Scientist: Which surface does the binder cover on this target, a nucleotidyltransferase family protein from Coriobacteriia?

Target: MANSFESSLGGHVGPKDLTDTLGHRASRVLGIGELRQIIVPLARRRRIASVSIFGSYARGEADADSDIDILVDRGGGKLTRILGLGTEVERATGKTVDIYDISELMPGPFREAVLREKFDL

Starting binder: MSERGWAVFDLVQRLLNRAGMPVEASEELPDRVEDLLELVAGPDYDEAEARRKVDGLKAAIARLRAAQ

The predicted pose of the binder on its target:
């Protein structure tokens, strides 16, 4: 059964919810400025001052299915402090978010690649 | 944190997002998540205990959703 919201839009095919706003974000690549505008305020609300992206978004290689890879420095406390940030960014963007804190990255090639690629927001 | 630790962290994020629930919805959720991550990322990893903690977390989320 079609979503009633989509039915009211005259039968256009799109994401099942709020297609003209949230669906557009889910179906496309977000720009860096757009990511900054979404992510930084959410991070600041959780008192996380340092937030970066890495991976395909930072390399300019993202496509519509790409995860948003986020690196924070939470400045201490429990890792659950950043857990809510990830879920809020997913809700706001419609994209899957992978979030990490720099103090929790084990030494090694992954940590080195993340730090080399990161782009501060 | 180990690769297994990050995989479990991602699982928790997915569970909360699917439920529409912030981890701060109660004091119970951060405590359960911390216990789970300490087990999974720690030296005394036990898969059966980790699965039980995941099940407990799922049940806690369900209870909190039902109370909304």
């Amino acid at each position: 059964m079609a979503n009633s919201f989509e039915s009211s839009l005259g039968g256009h095919v799109g994401p099942k919810d709020l297609t003209d706003t949230l669906g557009h974000r889910a179906s496309r690549v977000l720009g860096i400025g757009e990511l900054r505008q979404i992510i930084v305020p959410l991070a600041r609300r959780r008192r996380i001052a340092s937030v970066s992206i890495f991976g395909s978004y930072a390399r300019g290689e993202a496509d519509a299915d790409s995860d948003i890879d986020i690196l924070v420095d939470r400045g201490g406390g429990k890792l659950t402090r950043i857990l809510g940030l990830g879920t809020e960014v997913e809700r706001a963007t419609g994209k899957t978010v992978d979030i990490y804190d720099i103090s929790e990255l084990m030494p090694g090639p992954f940590r080195e690649a993340v730090l080399r690629e990161k782009f501060d927001l | 944190m180990s690769e297994r630790g990050w995989a479990v962290f991602d699982l928790v994020q997915r569970l909360l997002n699917r439920a529409g629930m912030p981890v701060e919805a109660s004091e119970e959720l951060p405590d359960r998540v911390e216990d789970l991550l300490e087990l999974v990322a720690g030296p005394d990893y036990d898969e059966a205990e980790a699965r039980r903690k995941v099940d407990g977390l799922k049940a806690a989320i369900a209870r909190l959703r039902a109370a909304q």

Colleague: Mainly a helix bearing the target's Leu79, Leu83 and Glu90, and the strand beside it. The binder's first helix lies along them, and its second reaches the target's Lys78 and Thr80. All structures and outcomes here are computed, so each verdict reflects a prediction and no measurement.

Scientist: Each design alters the best so far, the parent sequence. What comes of methionine in place of Leu16 and leucine in place of Glu34?

Colleague: That ranks far worse, with no reliable pose. In the parent sequence, Leu16 grazes the target's Leu83 and Thr87, while Glu34 forms a salt bridge with its Lys78. Leucine cannot pair with a charge, though either change could be responsible.

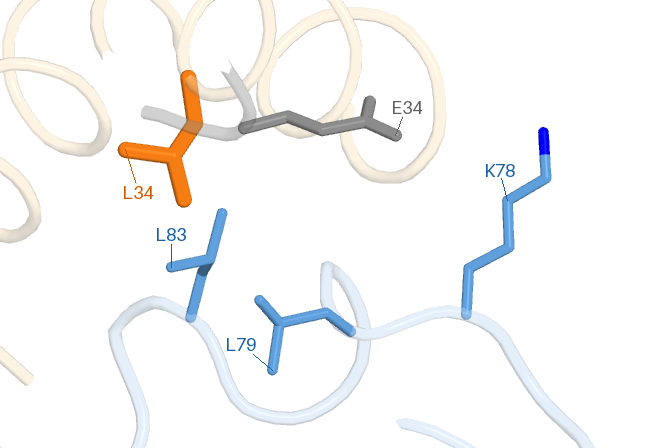
Leucine in place of Glu34 near the target's Lys78, Leu79 and Leu83, with the old side chain gray, the new one orange and target residues blue. Here and below, any dashes link polar atoms that lie close in one sampled model; only those that persist from model to model count as bonds in the text.

Scientist: And serine in place of Phe9, with lysine in place of Glu34?

Colleague: Binding is predicted to weaken greatly, and the binder cannot be placed with confidence. Phe9 rests on the target's hydrophobic Leu79, Ile82, Leu83 and Ile99. Small, polar serine would cover these poorly, and lysine may repel the target's Lys78.

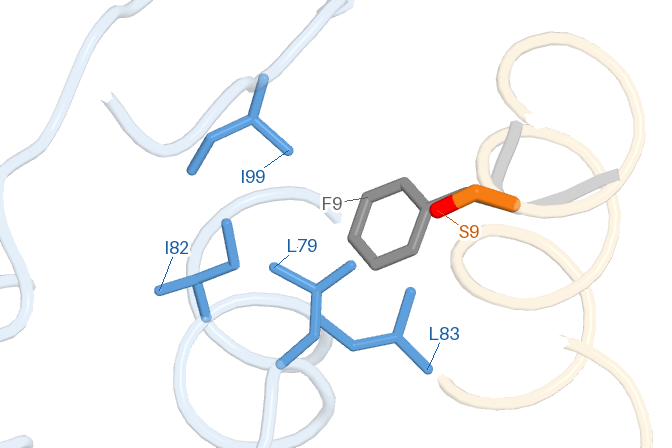
Serine in place of Phe9, overlaid on the earlier pose by the target's Leu79, Ile82, Leu83 and Ile99.

Scientist: How about isoleucine in place of Val33 and leucine in place of Glu34, both in the second helix?

Colleague: The pair underperforms badly in silico, again without a trustworthy pose. Val33 touches the target's Thr80, where isoleucine might be cramped. Replacing Glu34 is the common thread so far, but it always comes with another change.

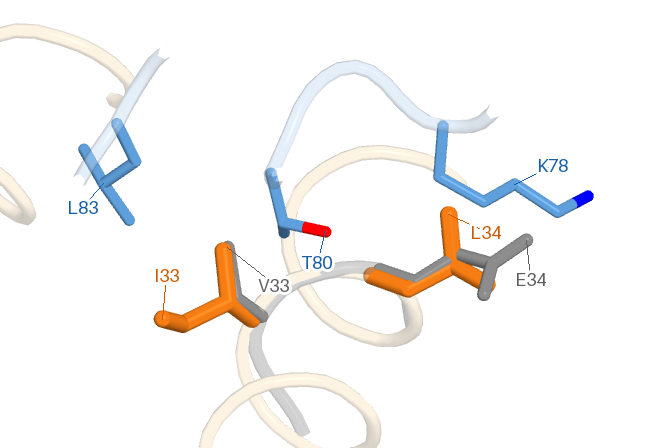
Isoleucine in place of Val33 and leucine in place of Glu34, overlaid on the earlier pose by the target's Lys78, Thr80 and Leu83.

Scientist: What does serine in place of Asp10 do, in the first helix?

Colleague: It ranks better and joins the parent sequence. Asp10 sits near the target's Asp98, so neutral serine probably relieves repulsion, even without a lasting contact of its own. The binder's Arg14 also gains a hydrogen bond to the target's Val13 backbone, and Glu34 gains one to the target's Thr80.

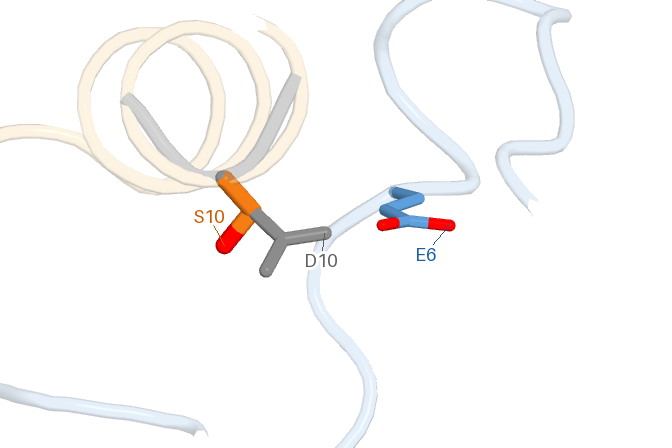
Serine in place of Asp10 near the target's Glu6, with the old binder overlaid on the new pose.

Scientist: And leucine in place of Ala60, in the third helix?

Colleague: It ranks about the same and is not kept. Neither side chain holds a contact with the target, which may explain the indifference.

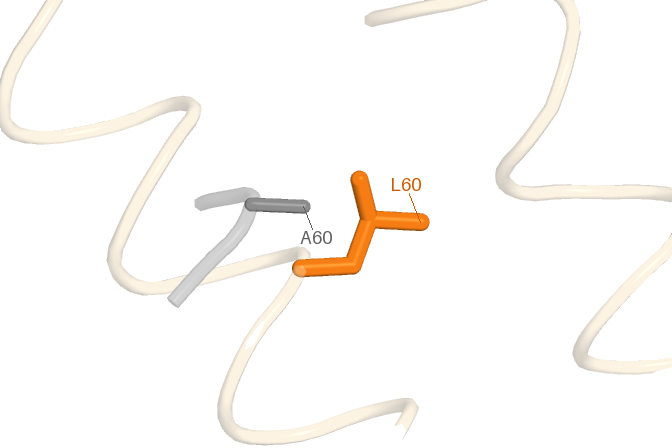
Leucine in place of Ala60, with no target residue near enough to draw.

Scientist: Suppose the first helix has tyrosine in place of Gln13 and tryptophan in place of Asn17.

Colleague: That is far inferior by the score, and no dependable pose emerges. Both original amides hydrogen-bond to the target's Glu90, and Gln13 also bonds to its Val97 backbone. Bulky rings probably cannot reproduce that geometry.

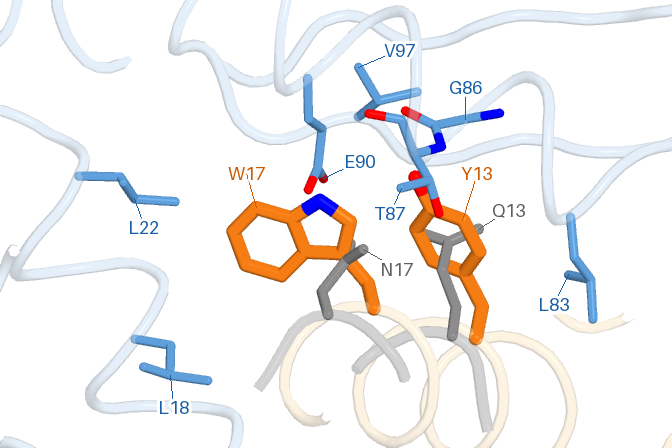
Tyrosine in place of Gln13 and tryptophan in place of Asn17, by the target's Thr87, Glu90 and Val97.

Scientist: What about alanine in place of Val12 and tyrosine in place of Arg14?

Colleague: Predicted binding is much weaker, and the pose is uncertain. Alanine offers less hydrophobic surface to the target's Leu83 than valine does, and tyrosine may lose arginine's hydrogen bond to the target's Val13. Their effects cannot be separated.

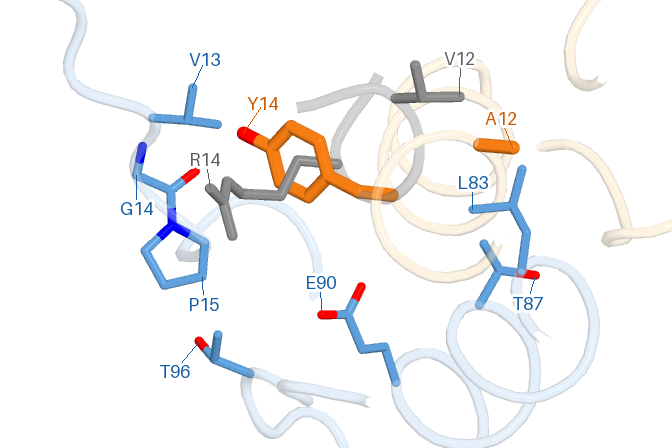
Alanine in place of Val12 and tyrosine in place of Arg14, overlaid on the earlier pose by the target's Val13, Leu83 and Glu90.

Scientist: And methionine in place of Leu11, with proline in place of Glu24 in the loop?

Colleague: This design ranks worse. Methionine finds a new contact with the target's Leu9, but proline gives up the salt bridge to its Arg46. The binder's Asp31 also takes over from Glu34 in pairing with the target's Lys78. The losses seem to outweigh the gains.

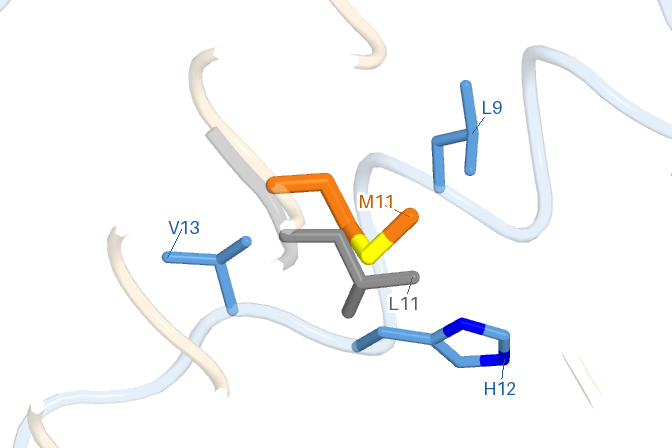
Methionine in place of Leu11, beside the target's Leu9, His12 and Val13.

Scientist: How does leucine in place of Phe9 fare, with isoleucine in place of Met21?

Colleague: It outperforms the parent sequence in silico, and both changes carry forward. Leucine still meets the target's Ile82 and Leu83 but loses Leu79 and Ile99, while loop position 21 makes no steady contact either way. The binder's Glu34 even loses its salt bridge and hydrogen bond, so the contacts do not explain the gain.

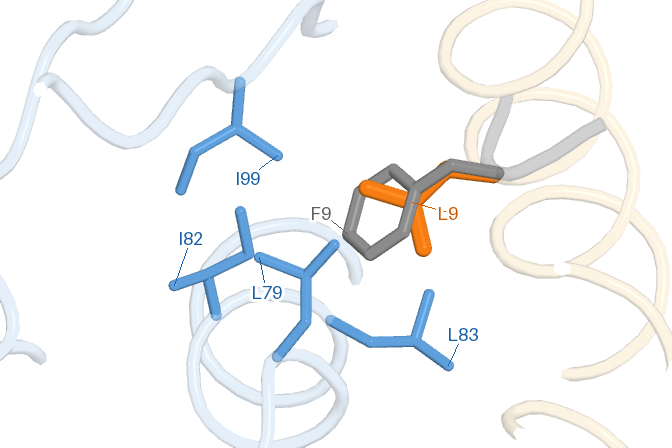
Leucine in place of Phe9, among the target's Leu79, Ile82, Leu83 and Ile99.

Scientist: And alanine in place of Val23, with proline in place of Glu27?

Colleague: Together they are predicted to strengthen binding, and both are kept. Alanine retains the contact with the target's Leu83. Position 27 stays off the target, though proline may steady the start of the second helix. The pose shifts: the binder's Trp6 and Leu9 now meet the target's Leu79, and Glu34 again bonds to its Thr80.

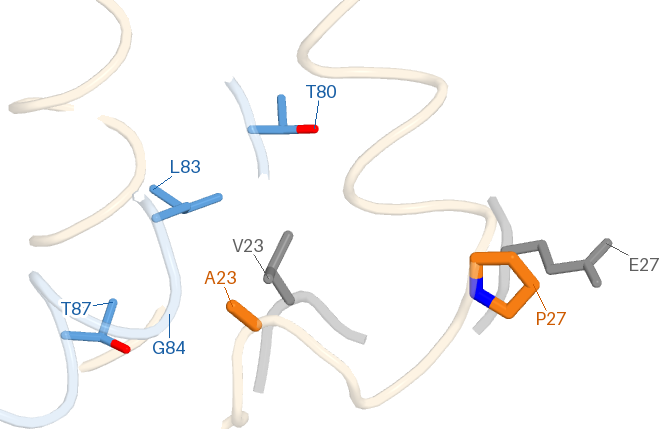
Alanine in place of Val23 and proline in place of Glu27, near the target's Thr80, Leu83 and Thr87.

Scientist: What about glutamine in place of Glu34 alone?

Colleague: It is inferior by the score. Glutamine still lies against the target's Lys78 but loses the hydrogen bond to Thr80. A charged carboxylate probably suits that hydroxyl and the nearby lysine better than a neutral amide.

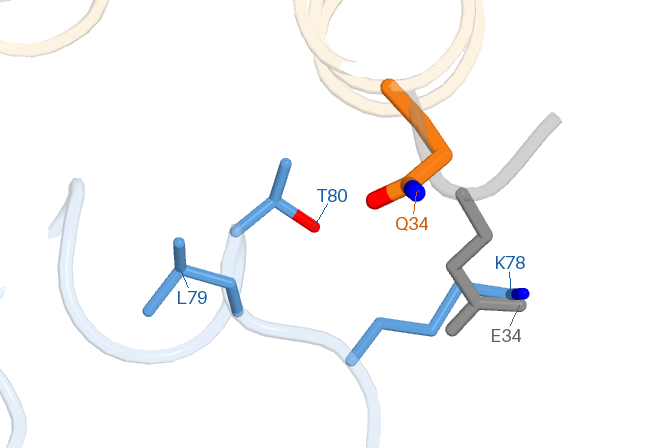
Glutamine in place of Glu34, by the target's Lys78, Leu79 and Thr80.

Scientist: And glutamate in place of Pro30, in the second helix?

Colleague: It ranks far worse. Both residues only brush the target's Thr80, but the pose moves, and the binder's Leu9 and Leu16 leave the target's Leu79 and Thr87, respectively. Proline's rigid ring may help position this helix.

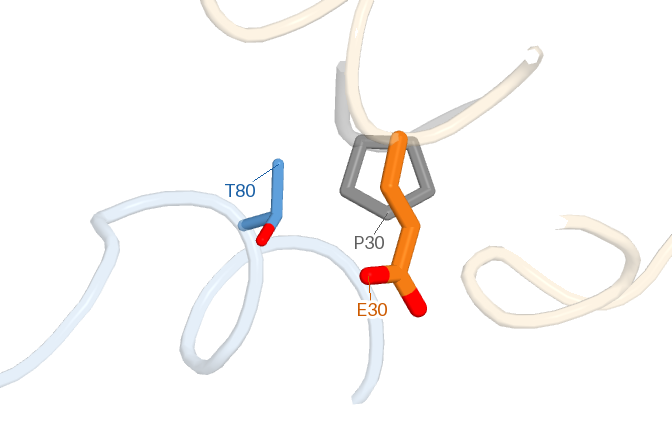
Glutamate in place of Pro30, next to the target's Thr80.

Scientist: What if glutamate in place of Pro30 comes with glutamine in place of Glu34?

Colleague: That underperforms in silico, though less severely than the position 30 change alone. Glu30 now hydrogen-bonds to the target's Thr80, while Gln34 merely skims it and Lys78. The new glutamate may partly stand in for the old.

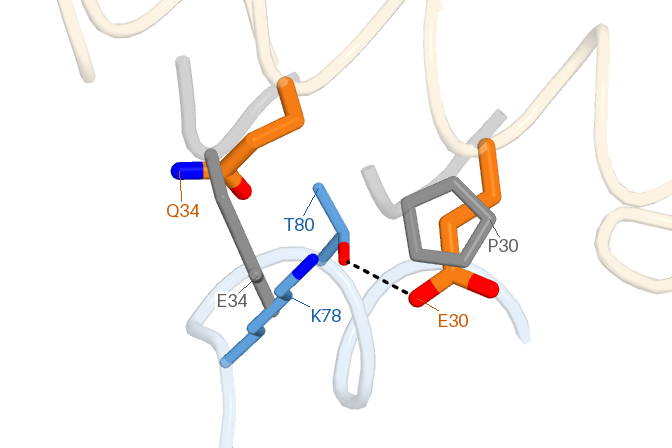
Glutamate in place of Pro30 and glutamine in place of Glu34, by the target's Lys78 and Thr80.

Scientist: And threonine in place of Ser2, with glutamine in place of Glu34?

Colleague: Binding is predicted to weaken. Near the binder's N-terminus, threonine adds only a faint contact with the target's Met106. Glutamine again lacks the bond to the target's Thr80, consistent with its effect alone.

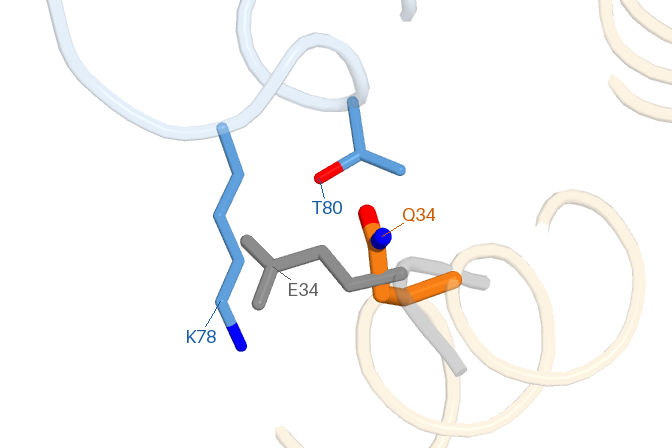
Glutamine in place of Glu34, near the target's Lys78 and Thr80.

Scientist: How about tyrosine in place of Ser10 and aspartate in place of Asn17?

Colleague: The design is far inferior by the score and has no credible pose. Asn17 hydrogen-bonds to the target's Glu90, Arg91 and Thr87 backbone. Aspartate lacks the amide's donor hydrogens and may repel Glu90. Tyrosine could also crowd the target's Asp98, which serine just grazes.

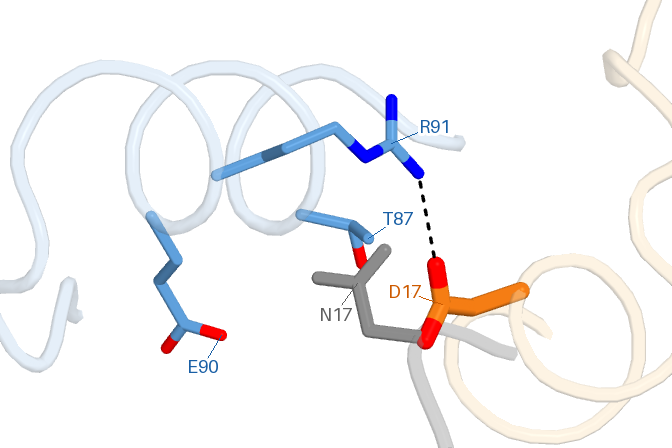
Aspartate in place of Asn17, facing the target's Thr87, Glu90 and Arg91.

Scientist: And threonine in place of Ser2, with glutamate in place of Pro30?

Colleague: This underperforms heavily in silico. Thr2 skims the target's Met106, and Glu30 gains a salt bridge to its Lys78. But the pose shifts, taking the binder's Trp6 and Leu9 off the target's Leu79. A new charge pair apparently cannot repay that disruption.

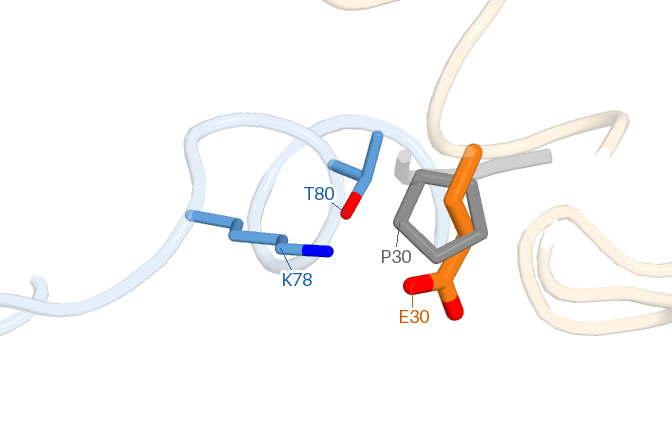
Glutamate in place of Pro30, by the target's Lys78 and Thr80.

Scientist: What about tyrosine in place of Pro30 and phenylalanine in place of Leu37?

Colleague: It ranks far worse. The original residues touch the target only lightly, whereas tyrosine presses on its Thr80 and phenylalanine on its Leu83. Meanwhile the binder's Trp6, Leu16 and Asn17 lose contacts, suggesting that the added bulk unseats the first helix.

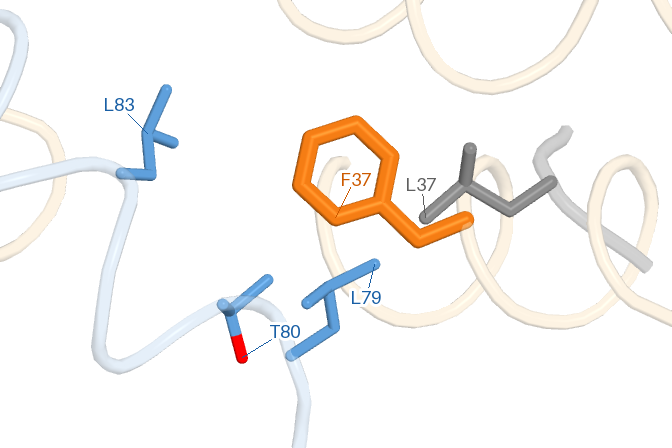
Phenylalanine in place of Leu37, near the target's Leu79, Thr80 and Leu83.

Scientist: Which design is best overall?

Colleague: The one combining Leu9, Ser10, Ile21, Ala23 and Pro27. It ranks far better than the starting binder, with a confidently predicted interface.

Its sequence: MSERGWAVLSLVQRLLNRAGIPAEASPELPDRVEDLLELVAGPDYDEAEARRKVDGLKAAIARLRAAQ

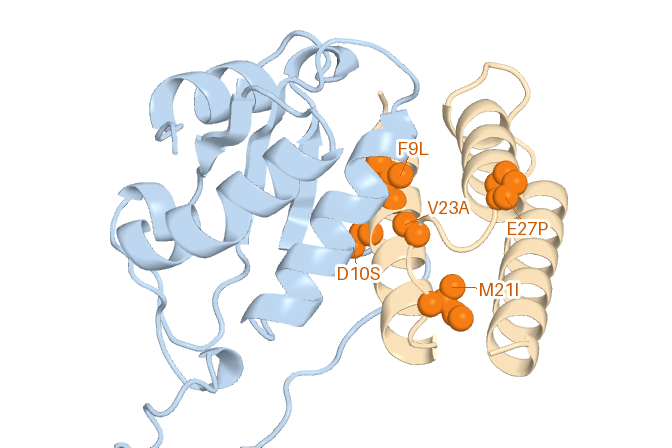
The final complex, with the target pale blue, the binder pale orange and side chains that differ from the start as orange spheres.

Scientist: So what does this target want from a binder?

Colleague: The predictions favor hydrophobic cover for the target's Leu79, from binder Met1, Trp6 and Leu9, and for its Leu83, from Val12, Leu16 and Ala23. Trp6 also spans the target's Tyr100, Glu104 and Leu105. They favor neutral amides at binder positions 13 and 17 for the target's Glu90, glutamates at 24 and 34 for its Arg46 and Thr80, and proline at 30. They disfavor negative charge at position 10, facing the target's Asp98. Bulky rings at 13, 17, 30 and 37 also look best avoided, although that evidence comes only from paired changes.